Designing a minibinder against Psb27

The binder covered a mostly helical surface of Psb27, a photosystem II lipoprotein from Synechocystis sp. Arginines marked one end of this patch, small polar residues lined the middle, and tyrosines, a leucine and more basic residues formed the other end. Nothing here was measured: all structures and effects on binding were predicted by a model.

Target sequence: CDSGTGLTGNYSQDTLTVIATLREAIDLPQDAPNRQEVQDTARGQINDYISRYRRKGDAGGLKSFTTMQTALNSLAGYYTSYGARPIPEKLKKRLQLEFTQAERSIERGV

Starting binder sequence: DSERERIVRIFLDMFRRQANFARDVLRDADDGDDDEETRIILRIILDSMRRDFDWFVDRLRDEQ

This is the structural model for those sequences.
Amino acid sequence: CDSGTGLTGNYSQDTLTVIATLREAIDLPQDAPNRQEVQDTARGQINDYISRYRRKGDAGGLKSFTTMQTALNSLAGYYTSYGARPIPEKLKKRLQLEFTQAERSIERGV
Amino acid sequence: DSERERIVRIFLDMFRRQANFARDVLRDADDGDDDEETRIILRIILDSMRRDFDWFVDRLRDEQ
């Protein structure tokens, strides 16, 4: 299949899908037998999401997009450089806060 | 507001978010000795800020 990432091209739907996947990925125990698979899926969704929405005018002006961009860039940096290590707790808590803010922004249309 | 002004406002918001996070991380580090974790988080923040800046420059170029 073409993408395999589960993204559709609908901004609100794709944002919520990515948030759900990433919440699961960052809570995954270090010992989880599927850890690598979950992180690979998360990386693919991050890359696809950024590629789709990086330049879109409406998405680029939304508070939800600003929140997602900062969160996804931080998580991508973690996976790129430190993915074999346990996720720092302060980073995980910040990501969870940002995901909640993005969800609320989508509900309000901002 | 012009599109250029909107792009600047988005970047400043992203910058403020990352600066506040870095400040909070440093404040917590002053209370404890989490030097390795602090270095990792700060490197992640700096990498994220560079990616945000690259987005900003690219978007301003599109408005030339």

The 64-residue binder laid two helices across the patch. Each candidate was built from, and compared with, the best design so far, called the working design.

The first candidate carried L46A and, all told, was predicted to bind about as well as the start. Neither leucine nor alanine at this position in the second helix made steady contact with the target, which probably explains the indifference. The replacement was not kept.

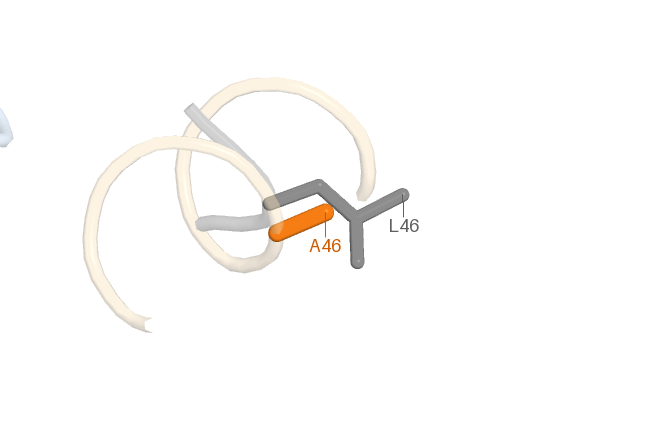
L46A, with the old side chain gray and the new one orange; target residues, blue in other close-ups, are too distant to appear. The close-ups each come from a single predicted structure, whose polar contacts are dashed; only those that persist from model to model count as bonds in the text.

D13E/D62E was flagged for a large predicted affinity gain and became the working design. In the first helix, E13 lay against target T66 as D13 had. Near the end of the second, D62 had formed a salt bridge with target R55, whereas E62 bridged both R54 and R55. Glutamate's extra reach plausibly suited this arginine pair, though neither replacement was tested alone.

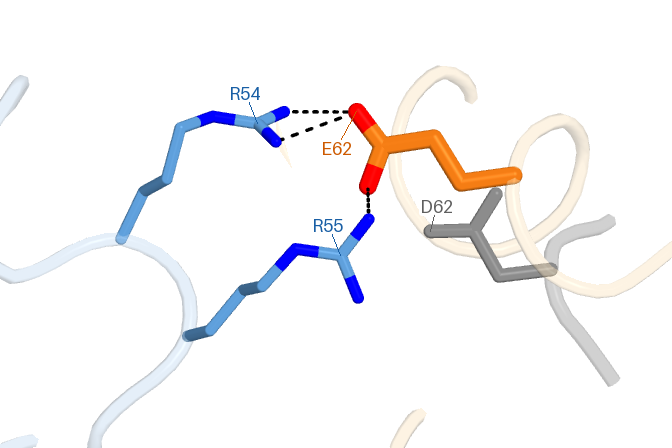
D62E beside target R54 and R55.

The model estimated that S48A left binding essentially unchanged, and it was set aside. Midway along the second helix, serine had touched target N73 and S74, hydrogen bonding to the latter's side chain and backbone. Alanine kept both neighbours without those bonds, suggesting that the hydroxyl added little net benefit.

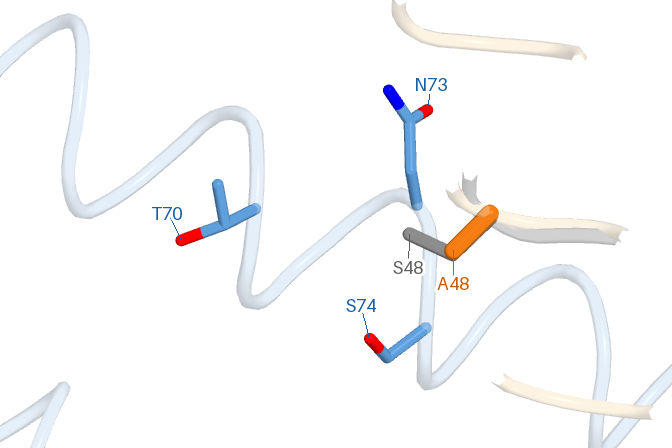
S48A beside target T70, N73 and S74.

With D35P/I41L in place, predicted binding rose slightly, and both replacements were carried forward. Position 35, at the start of the second helix, had no lasting target contact before or after. L41 retained isoleucine's contacts with target P88 and K90 and also reached L91. A better hydrophobic fit may have helped, but so may proline, which often suits the beginning of a helix.

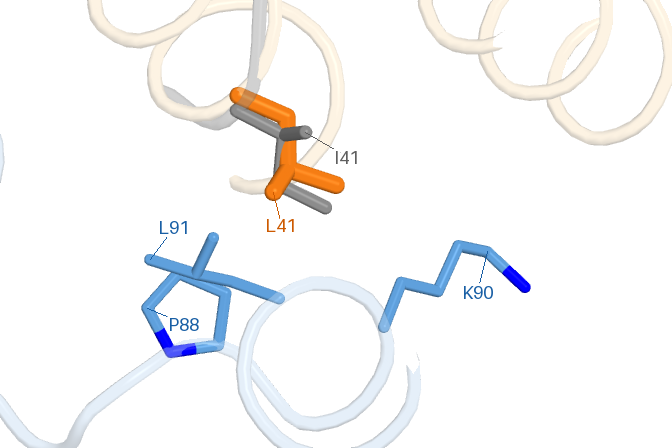
I41L beside target P88, K90 and L91.

On balance, the E3S/L41I candidate probably bound more weakly in the model and was dropped. Early in the first helix, serine gave up E3's contact with target D58, removing a close pairing of like charges. Isoleucine at 41 lost target L91. This fitted a preference for leucine, although position 41 again had not changed alone.

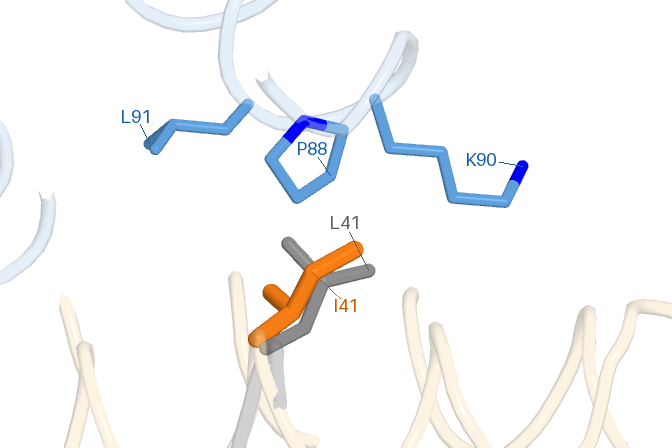
L41I beside target P88, K90 and L91.

I10A/R43D registered as roughly neutral for predicted affinity and was not adopted. In the first helix, I10 had rested against target L62 and F65, while alanine only grazed T66. In the second, D43 kept arginine's contact with target Y82 and added a hydrogen bond to it. That bond, or a new salt bridge from binder E13 to target K63, may have offset the lost hydrophobic contact.

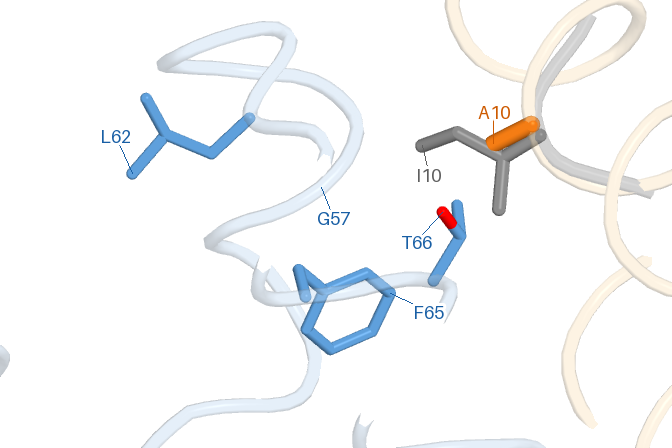
I10A with target G57, L62, F65 and T66.

By the model's estimate, I10S/R43H greatly diminished binding, so the working design stood. Serine exchanged the contacts with target L62 and F65 for a hydrogen bond to the backbone of G60. Histidine stayed against target Y82 and hydrogen bonded to it. A polar group may have suited position 10 less than alanine did, but histidine could equally have been responsible.

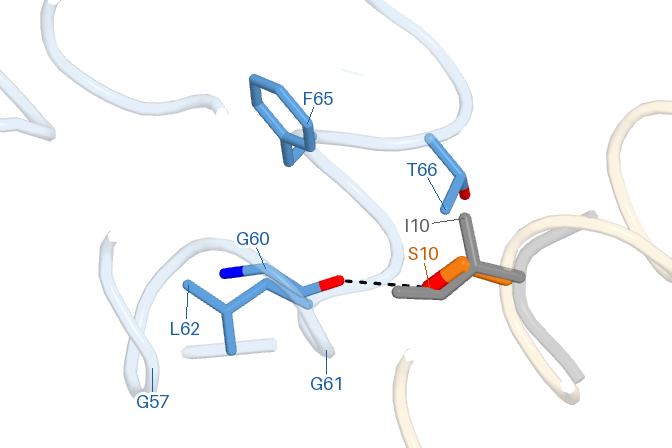
I10S with target G57, G60, G61, L62, F65 and T66.

With I10A/S48A, computed binding stayed about level, and the pair was not retained. A10 left target L62 and F65 and merely brushed G60 and T66, while A48 touched target N73 as serine had. The salt bridge between binder E13 and target K63 appeared again, perhaps compensating.

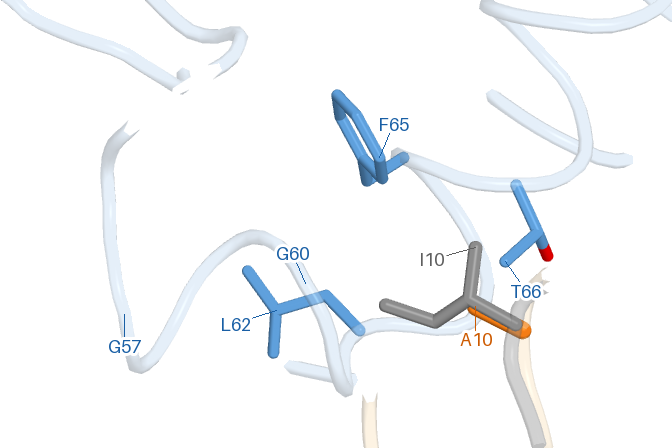
I10A with target G57, G60, L62, F65 and T66.

Overall, the I10F/R43I candidate was predicted to bind far more weakly and was discarded. Phenylalanine met target F65 and T66 instead of L62 and F65, and isoleucine remained against target Y82. Binder R17 lost its close fit with target T67 and its hydrogen bond to Q101. The bulky ring may have displaced the first helix, though its effect could not be separated from that of R43I.

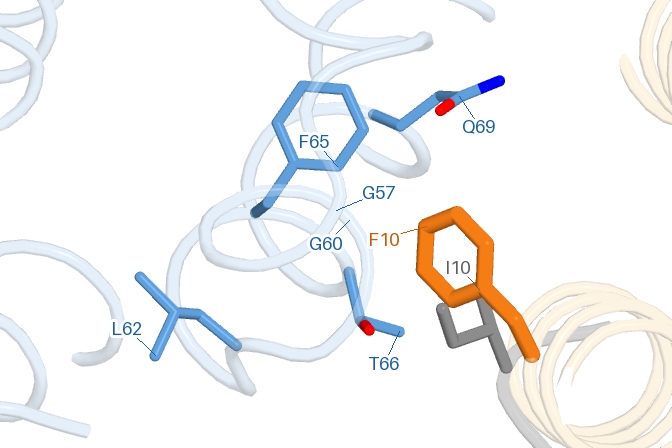
I10F with target G57, G60, L62, F65, T66 and Q69.

M14N/Q18Y drew a flag for a large predicted affinity loss and went no further. Both positions lay in the first helix. Asparagine traded methionine's contact with target Q69 for contact with T66, including a backbone hydrogen bond. Tyrosine stayed against target T70 but lacked glutamine's hydrogen bond to S74. Binder I10 also left target L62 and F65, suggesting that the disturbance spread along the helix.

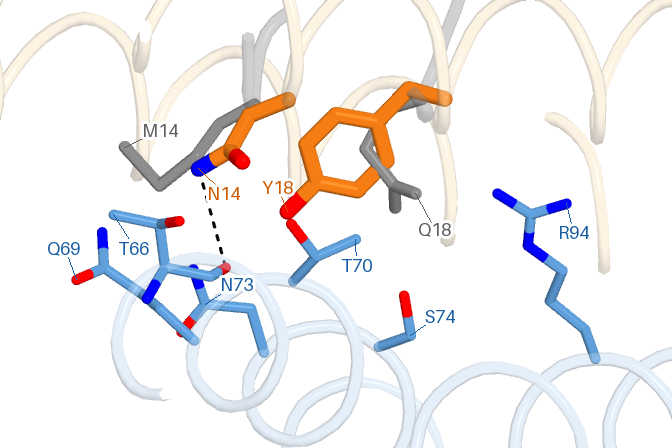
M14N/Q18Y with target T66, Q69, T70, N73, S74 and R94.

The model judged that I40R/R43H sharply reduced binding, and it was rejected. In the second helix, I40 had nestled against target Y82 and R85. Arginine kept both neighbours but brought positive charge beside R85, whose salt bridge to binder E36 disappeared. Repulsion was a plausible cause. However, H43, again hydrogen bonded to target Y82, had now featured in two large losses and could have contributed.

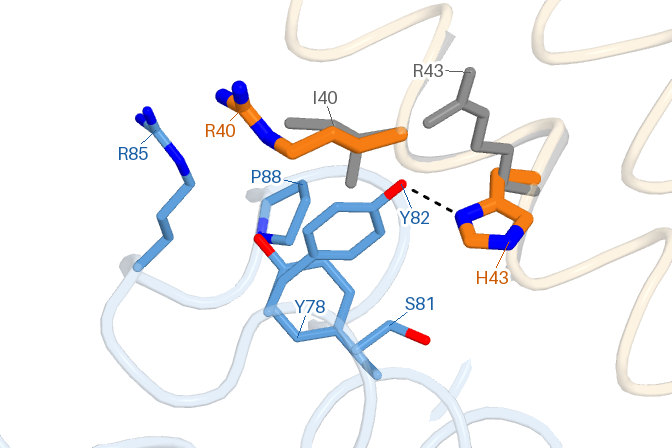
I40R/R43H with target Y78, S81, Y82, R85 and P88.

With S48A alone on the current working design, predicted binding rose, and the replacement was kept. Serine here touched only target N73, whereas alanine touched S74 as well. When this replacement was first tried, serine had hydrogen bonds to S74 to surrender; now it had none, so alanine's snug fit and helix preference may have come free. The result also suggested that I10A had cancelled a gain in I10A/S48A.

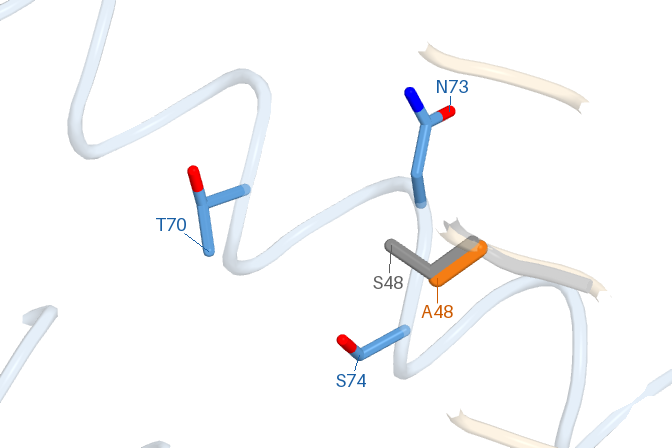
S48A beside target T70, N73 and S74.

Taken together, Q18M/R43D weakened modelled binding and was left out. Q18 had hydrogen bonded to target S74 and R94, while methionine simply leaned on T70. D43 again added a hydrogen bond to target Y82. Losing glutamine's polar partners was a reasonable explanation, but binder D28 also lost its salt bridge to target K90, and neither replacement was isolated.

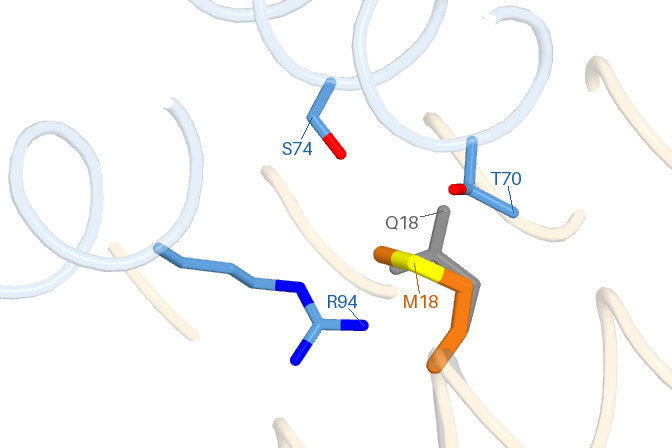
Q18M beside target T70, S74 and R94.

E36D was marked as making little difference to expected affinity, leaving the working design unchanged. Early in the second helix, glutamate by now only skimmed target R85, and the shorter aspartate made no stable contact. There was apparently little to lose.

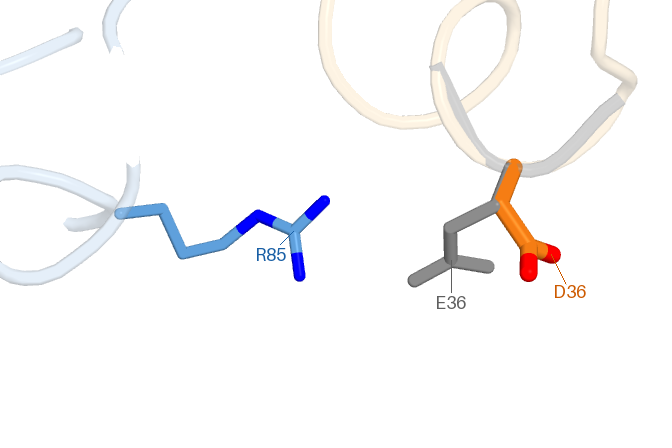
E36D near target R85.

The model estimated that W55S severely diminished binding, so tryptophan stayed. Late in the second helix, W55 had pressed against target F65 and hydrogen bonded to the backbone of R54. Serine scarcely reached R54 and Q69, and binder I10 lost target L62 and F65. The large ring, offering both hydrophobic surface and a hydrogen bond donor, appeared to anchor this end of the interface.

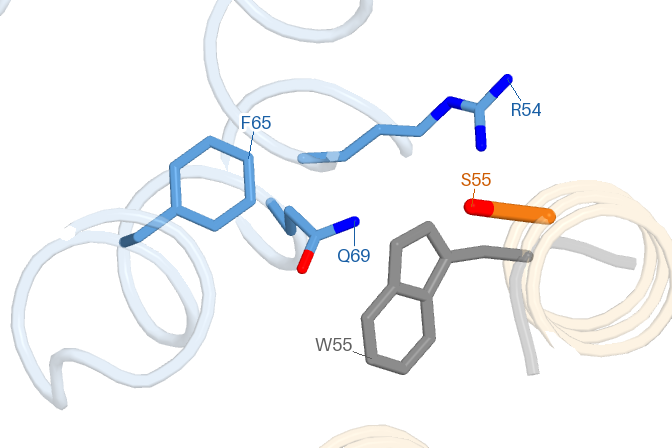
W55S with target R54, F65 and Q69.

The best design overall carried D13E/D35P/I41L/S48A/D62E. It was predicted to bind far better than the start, with a confidently modelled interface.

Final binder sequence: DSERERIVRIFLEMFRRQANFARDVLRDADDGDDPEETRILLRIILDAMRRDFDWFVDRLREEQ

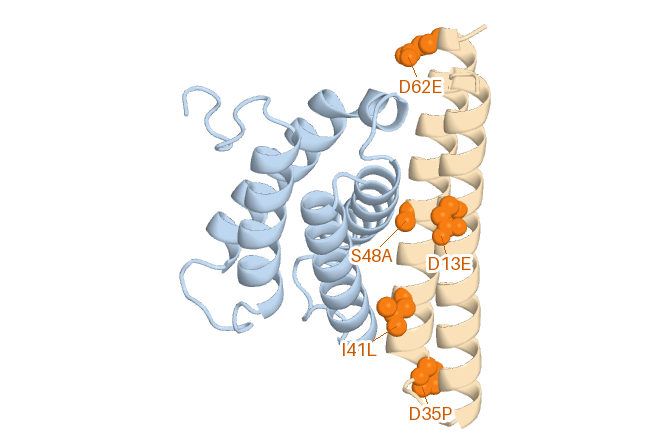
The final complex, with the target pale blue, the binder pale orange and side chains that differ from the start as orange spheres.

The predictions favored a binder that gripped both ends of the patch. At one end, this meant tryptophan at 55 against target R54 and F65, supported by isoleucine at 10 against L62 and F65. Glutamates at 13 and 62 were favored as a pair, the latter reaching target R54 and R55. At the other end, hydrophobic binder residues F21, I40, L41 and I44 covered the region around target Y82, P88 and L91, while binder D28 and D33 paired with target K90. Over the polar middle, the preferred design placed hydrogen bonding side chains at 17, 18 and 52, and alanine at 48 once serine's bonds there had gone.

The clearest thing to avoid was shrinking W55 to serine. Paired replacements also cautioned, less specifically, against serine or phenylalanine at 10, arginine at 40 beside target R85, histidine or isoleucine at 43, and giving up M14 or Q18.